Side-chain changes in a nanobody modelled against a DUF3892 protein

The target is a bacterial DUF3892 domain-containing protein, and the sequence used here may represent a single domain of it. Its site consists mainly of strand residues, several of them aromatic, together with part of a helix and nearby loops.

Target sequence: MTTTHQVTCHTPDNNDADRRIQGLGGPDGGGWYQPLDYLIAGIESGAYKLWTVSPDGKSVWIVVAQRPNGRKYLKTDPDGVEPNNLLALRRCQ

Starting nanobody (VHH) sequence: QLQLVESGGGLVQAGGSMRLSCAASRNIRHSTLGWHRQAPGKQRELVAKIMGLVATYADSVKGRFTISRDNTKNTVYLQMNSLKVEDTAVYYCAATDYYTKETYWGQGTQVTVSS

Computed backbone of the complex, before any changes:
Amino acid sequence: MTTTHQVTCHTPDNNDADRRIQGLGGPDGGGWYQPLDYLIAGIESGAYKLWTVSPDGKSVWIVVAQRPNGRKYLKTDPDGVEPNNLLALRRCQ
Amino acid sequence: QLQLVESGGGLVQAGGSMRLSCAASRNIRHSTLGWHRQAPGKQRELVAKIMGLVATYADSVKGRFTISRDNTKNTVYLQMNSLKVEDTAVYYCAATDYYTKETYWGQGTQVTVSS
């Protein structure tokens, strides 16, 4: 059974230009946070789907994307190449 | 450096319920949080663990126990329902940081289930 969870915050990775994001968090279950590699693994395995609200107020799915060098990262669909909608989220506490 | 303090244990009759809490001295959002237990004469065993959205349970407690967390309070919980005499043990909270791989343990809280 695939669960669906809202993402409401991020932690940036300013030292990793391929990833840009260290992890994401949201409110379900009294609050949660996962590092990027765990998030990618969960999305790819189908354990859950993640979504967020873009700055224009629309709900958007979070998807796994890949840099030309093969490294995986997260962004929303739609978005540009960079994970702009995720970077616009507040920082996780 | 990180301190974990369990509370909520005690005596309960079989079939009853109990909720354990584990308070952390600092932010634990990057940690895998777990509950372990050790019955007299037995080895310590994993009961439940949670990392973010994923919780896993020992087969002996599935459907009866629920792990949860509140990162704003730096607290992890274990809700124990339909308790059995064999659940009698000292329950320990553990936290393993994702980045440093260090594991911290609480001092334990006694849970005694009477028939």

Numbering is sequential along each chain and follows no antibody scheme. All structures and effects reported here are computed predictions, not measurements.

In the starting design, CDR1 residues Arg29 and His30 lie against target Tyr33, while Asn27 and Arg29 hydrogen-bond to the backbone of the target's terminal Gln93. In CDR2, Leu53 rests against target His5, Trp32 and Tyr48, and its backbone bonds to target Gln34. Met51 of CDR2 and Tyr98 of CDR3 both meet target Pro35 and Tyr38. Each round changes the best nanobody so far, called the current lead, and is compared with it.

1. The combination of p.Gly52Ser, p.Val54Gly and p.Tyr99Pro gives a poorer predicted binder than the starting design. The original residues make only light contact: Gly52 with target Trp32, Tyr33 and Gln34, Val54 with target Gln34 and Tyr48, and Tyr99 with target Gln22, Tyr33 and Pro35. The variant cannot be placed reliably, and no single change can be blamed.

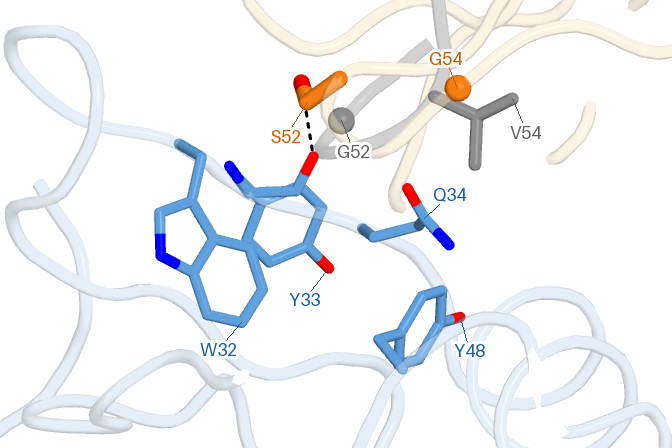
Binder changes p.Gly52Ser and p.Val54Gly, with old side chains in gray, new ones in orange, and target Trp32, Tyr33, Gln34 and Tyr48 in blue. Each close-up shows one of several predicted models, with close polar atoms joined by dashes; some don't hold up in repeat predictions, and the text doesn't count them.

2. On its own, p.Gly52Ala is expected to reduce affinity. Adding just a methyl group beside target Trp32 to Gln34 leaves the binding arrangement uncertain. There may be little room here, or CDR2 may need a backbone conformation that only glycine adopts easily.

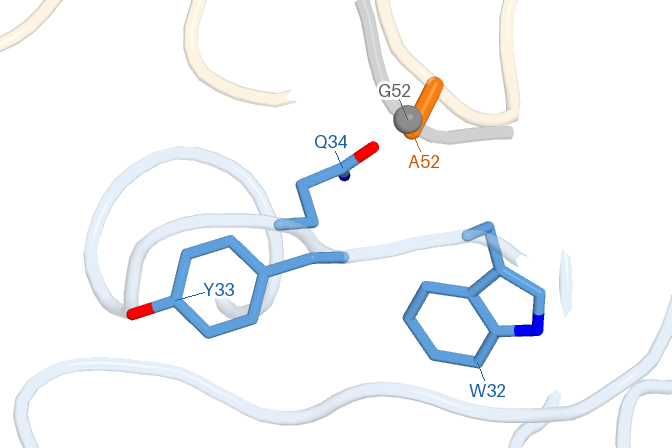
Binder change p.Gly52Ala beside target Trp32, Tyr33 and Gln34.

3. With p.Met51Leu, p.Leu53Ile and p.Tyr99His, the design comes out behind in the prediction. The CDR2 changes keep hydrophobic character but alter the shapes offered to target Pro35 and Tyr38, and to target His5, Trp32 and Tyr48. Shape may therefore matter, although the new contacts are unresolved and the histidine could equally be responsible.

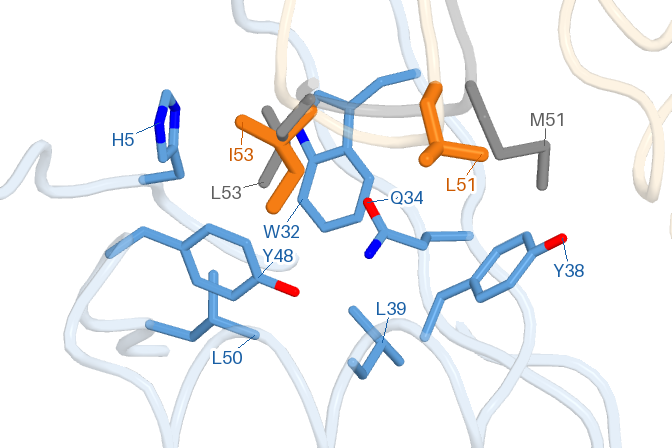
Binder changes p.Leu53Ile and p.Met51Leu among target residues including His5, Trp32, Tyr38 and Tyr48.

4. The single change p.Gly52Asn makes the nanobody less likely to bind, by the model. Asparagine can often replace glycine in tight turns, yet here it yields no dependable complex. This suggests that glycine's small size may also count next to the target strand.

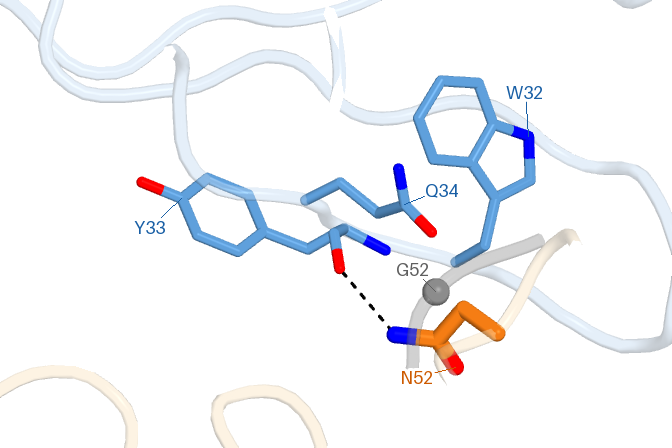
Binder change p.Gly52Asn with target Trp32, Tyr33 and Gln34.

5. Together, p.Arg29Tyr, p.His30Ile and p.Gly52Gln are expected to hurt. They replace the CDR1 side chains lying on target Tyr33, including the arginine that bonds to target Gln93. What forms instead is unclear, and the loss of Gly52 could account for the result by itself.

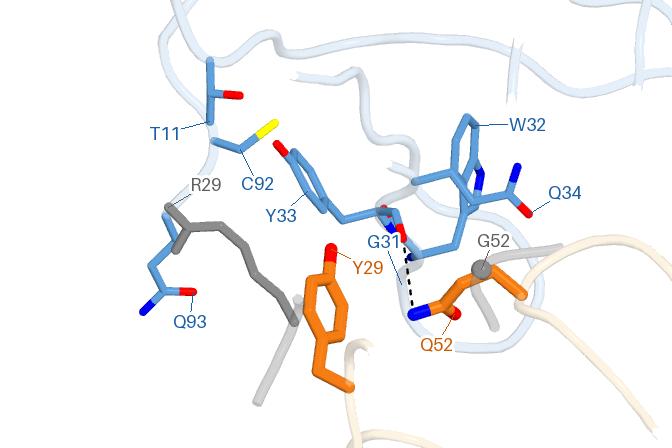
Binder changes p.Arg29Tyr and p.Gly52Gln near target Trp32, Tyr33, Gln34 and Gln93.

6. A variant carrying p.His30Arg, p.Gly52Ile and p.Thr56Asp is a poorer predicted binder. In the current lead, His30 contacts target Tyr33, whereas Thr56 has no persistent partner on the target. With Gly52 also replaced and no trustworthy geometry, neither of the other changes can be judged separately.

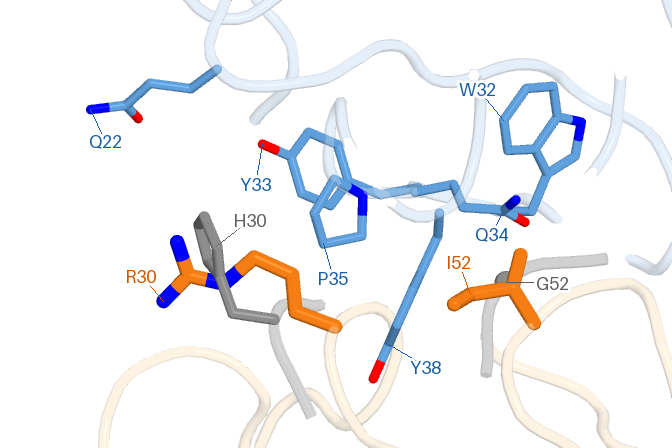
Binder changes p.Gly52Ile and p.His30Arg near target Gln22, Trp32, Tyr33 and Gln34.

7. The set p.Arg29Ala, p.Leu53Thr and p.Tyr98Phe is expected to reduce affinity. Alanine lacks arginine's reach toward target Gln93, threonine offers less hydrophobic surface to target Trp32 and Tyr48, and phenylalanine removes a hydroxyl from the ring beside target Pro35 and Tyr38. Any of these could contribute, since the variant's placement is uncertain.

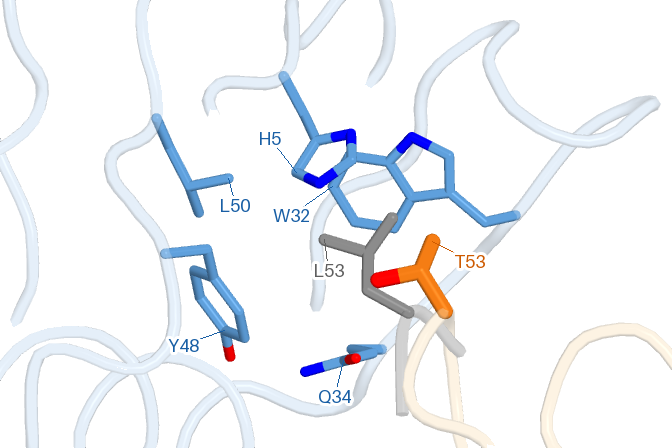
Binder change p.Leu53Thr, laid onto the earlier design's pose, with target His5, Trp32, Gln34, Tyr48 and Leu50.

8. Made alone, p.Tyr98Thr comes out behind in the prediction. The tyrosine lies against target Pro35 and Tyr38, whose rings are natural partners for an aromatic face. A short, branched threonine probably cannot cover that surface, though no reliable structure confirms this.

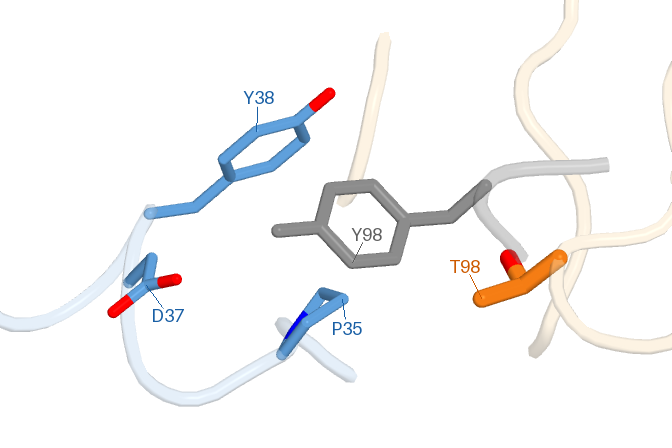
Binder change p.Tyr98Thr beside target Pro35, Asp37 and Tyr38.

9. Combining p.Arg29Ile, p.His30Arg and p.Gly52Phe leaves the design less likely to bind, by the model. The CDR1 contacts with target Tyr33 are put at risk just as a large ring replaces the CDR2 glycine. The resulting complex is too uncertain to distinguish these effects.

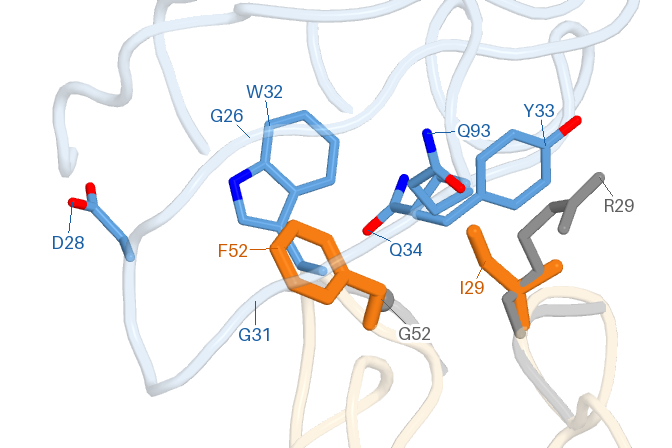
Binder changes p.Arg29Ile and p.Gly52Phe, laid onto the earlier design's pose, near target Gly31, Trp32, Tyr33 and Gln93.

10. In isolation, p.Gly52Phe is expected to hurt. Glycine only grazes target Trp32 to Gln34, but a ring in its place produces no well-defined binding mode. This change alone could explain round 9, which therefore says little about its CDR1 changes.

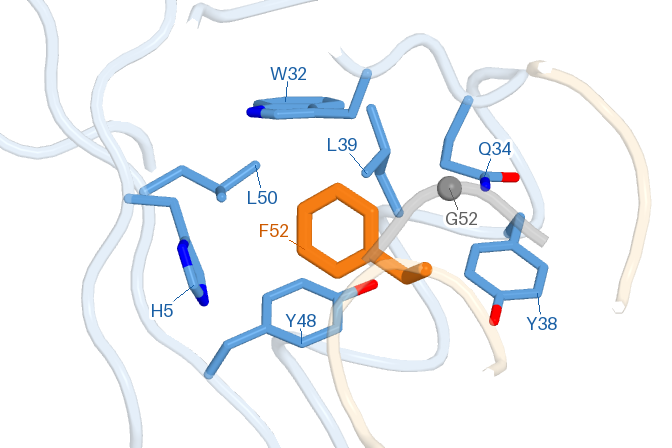
Binder change p.Gly52Phe among target residues including Trp32, Gln34, Tyr38 and Tyr48.

11. Introducing p.Gly52Ser, p.Leu53Val and p.Tyr99Met gives a poorer predicted binder. Besides the loss of glycine, the side chain facing target His5, Trp32 and Tyr48 is shortened and the ring near target Pro35 is removed. The new contacts cannot be assigned, and the starting design remains the current lead.

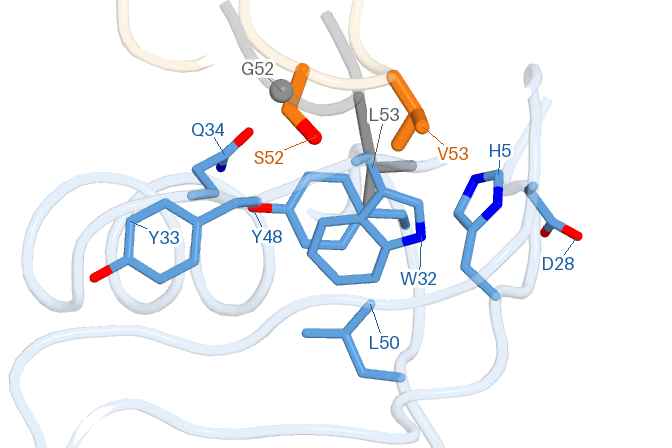
Binder changes p.Leu53Val and p.Gly52Ser near target His5, Trp32, Gln34 and Tyr48.

12. With p.His30Arg, p.Asp97Pro and p.Tyr99Phe, the design comes out far ahead in the prediction and becomes the current lead. Arg30 keeps the contact with target Tyr33 and adds a hydrogen bond to the backbone of target Cys92, as suits a longer donor side chain. Phe99 settles against target Gln22, Tyr33 and Pro35, which tyrosine only brushes, perhaps because it has no hydroxyl to accommodate. Pro97, like the aspartate, has no lasting target contact but may stiffen CDR3. Elsewhere, binder Tyr98 now lies against target Tyr33 and bonds to its backbone, Arg29 gains target Trp32 but loses its bond to Gln93, and Met51 leaves target Pro35. All three changes carry forward, and the gain cannot be credited to any one.

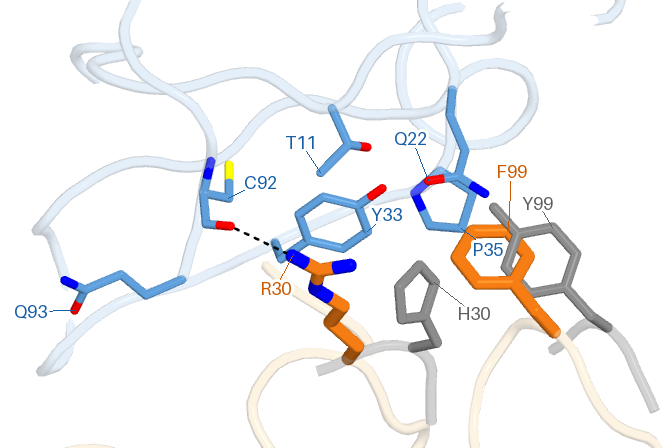
Binder changes p.His30Arg and p.Tyr99Phe with target Thr11, Gln22, Tyr33, Pro35, Cys92 and Gln93.

13. Applied to this lead, p.Arg30Lys, p.Leu53Asn and p.Val54Lys are expected to reduce affinity greatly. Lysine at position 30 keeps the charge but lacks the guanidinium group of the arginine that bonds to target Cys92. The other changes put polar groups where Leu53, and now Val54, lie against target Tyr48. These are plausible costs, but the variant has no credible placement to separate them.

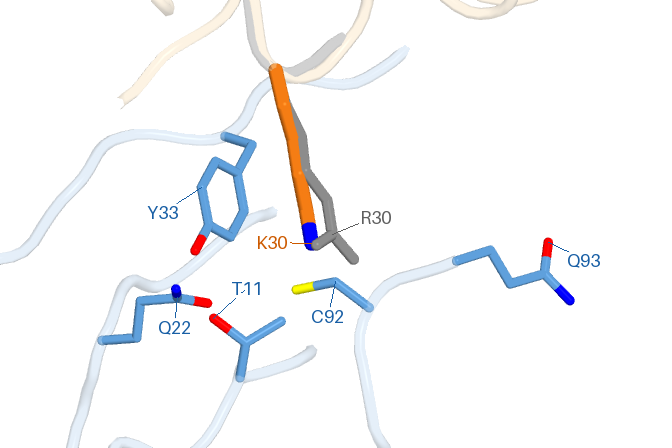
Binder change p.Arg30Lys, laid onto the earlier design's pose, near target Tyr33, Cys92 and Gln93.

14. The changes p.Arg29Tyr, p.Gly52Arg and p.Val54Ile make the nanobody much less likely to bind, by the model. In the current lead, Arg29 meets target Trp32 and Tyr33, and Val54 meets target Tyr48; the contacts of their replacements are undetermined. Earlier rounds make the loss of Gly52 a suspect, without clearing the other changes.

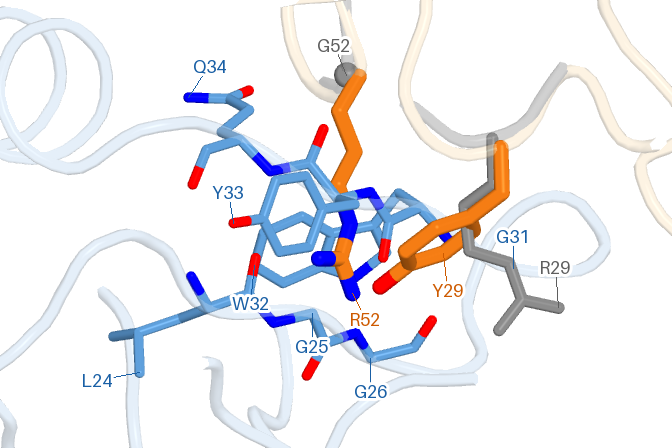
Binder changes p.Arg29Tyr and p.Gly52Arg, laid onto the earlier design's pose, near target Gly31, Trp32, Tyr33 and Gln34.

15. By itself, p.Arg29Ile gives a better predicted binder and is carried into the current lead. Where arginine lies along target Trp32 and Tyr33, isoleucine sits against Gly31 and Trp32. The binder's framework also joins in, with Arg69 bonding to the backbone of target Gly31 and Asn71 to that of target Gly30. A compact hydrophobic side chain may suit the tryptophan while letting this glycine-rich loop approach the framework.

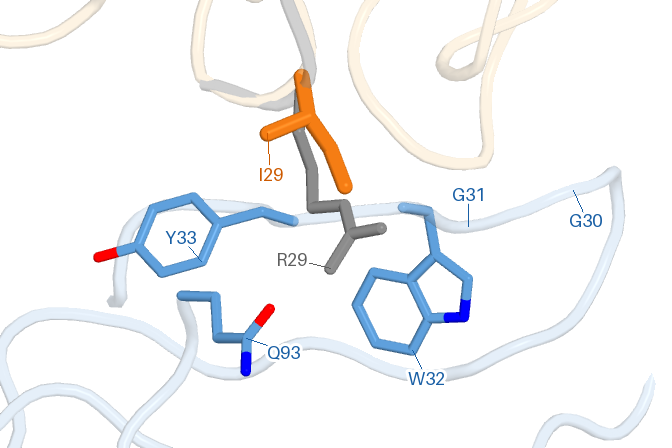
Binder change p.Arg29Ile with target Gly30, Gly31, Trp32, Tyr33 and Gln93.

16. The change p.Arg30Asn is expected to hurt considerably. In the current lead, Arg30 rests on target Tyr33 and bonds to the backbone of both Cys92 and Gln93. Asparagine retains only a glancing contact with Tyr33. Although it can donate hydrogen bonds, it appears too short to reach the target's C-terminus.

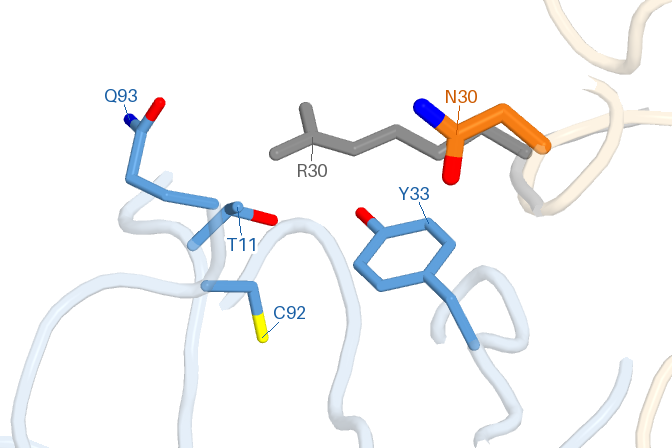
Binder change p.Arg30Asn with target Thr11, Tyr33, Cys92 and Gln93.

17. With p.Gly52Thr, the design falls far behind in the prediction. Threonine makes firmer contact with target Trp32 than glycine does, but the bonds from binder Arg69 and Asn71 to target Gly31 and Gly30 disappear. A side chain here probably disturbs the fit of CDR2 along the strand, consistent with every other replacement of Gly52.

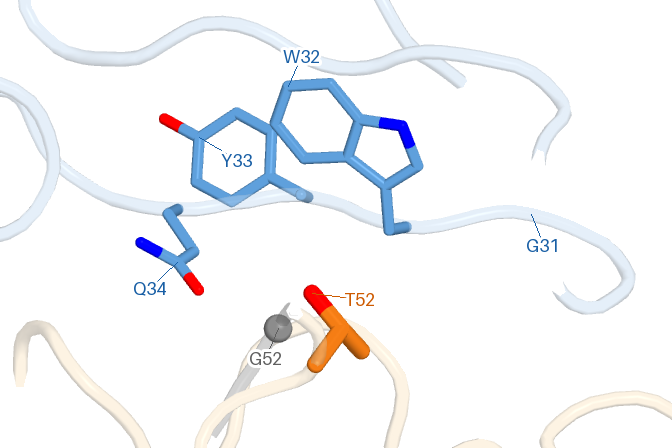
Binder change p.Gly52Thr beside target Gly31, Trp32, Tyr33 and Gln34.

18. The p.Leu53Tyr variant is a much poorer predicted binder. Leucine nestles among target His5, Trp32, Gln34 and Tyr48, whereas tyrosine keeps only His5 and otherwise meets target Asp28 and Gly29. The backbone bond to target Gln34 is lost, as are the framework bonds from Arg69 and Asn71. The longer, more polar side chain seems unable to occupy leucine's place.

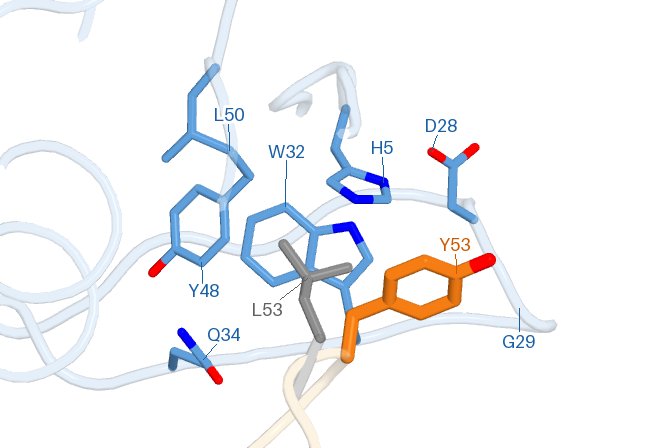
Binder change p.Leu53Tyr near target His5, Asp28, Gly29, Trp32, Gln34 and Tyr48.

19. At the same position, p.Leu53Trp is expected to reduce affinity sharply. Tryptophan keeps leucine's packing partners and also reaches target Leu50. However, the backbone bond to target Gln34 goes, binder Val54 leaves target Tyr48, and Arg69 and Asn71 lose their bonds to the target loop. The larger ring may fill the patch at the cost of holding its neighbours away.

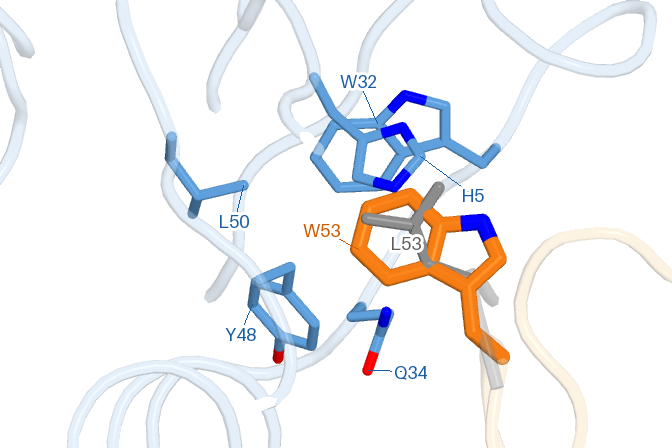
Binder change p.Leu53Trp with target His5, Trp32, Gln34, Tyr48 and Leu50.

The best design overall is the lead from round 15, which carries p.Arg29Ile, p.His30Arg, p.Asp97Pro and p.Tyr99Phe. It is a far better predicted binder than the starting nanobody, and its interface is modelled with confidence.

Final sequence: QLQLVESGGGLVQAGGSMRLSCAASRNIIRSTLGWHRQAPGKQRELVAKIMGLVATYADSVKGRFTISRDNTKNTVYLQMNSLKVEDTAVYYCAATPYFTKETYWGQGTQVTVSS

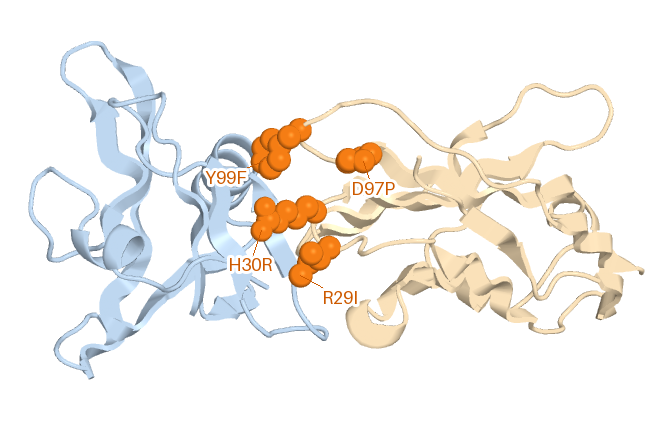
The whole final complex, with the target in pale blue, the binder in pale orange and the side chains that differ from the start as orange spheres.

The predictions favor a binder that covers the target from Trp32 to Pro35 with well-fitted side chains and hydrogen-bonds to the exposed backbone nearby. In CDR1, this means a compact hydrophobic residue, Ile29, against target Gly31 and Trp32, and a long donor, Arg30, lying on target Tyr33 and reaching Cys92 and Gln93. In CDR3, they favor aromatic rings around target Tyr33 and Pro35, supplied by Tyr98 and Phe99, although Phe99 and Pro97 are supported only as part of a combined change.

In CDR2, the favored arrangement is glycine at position 52 and leucine at 53, the latter fitting among target His5, Trp32, Gln34 and Tyr48. Met51 and Val54 flank them, meeting target Tyr38 and Tyr48 respectively, though neither is tested alone. The changes to avoid, by the model, are a side chain at binder position 52, a large aromatic at 53, and a short polar residue at 30 or 98. Extra local contact is not expected to help when it costs the hydrogen bonds between framework Arg69 and Asn71 and the target's glycine-rich loop.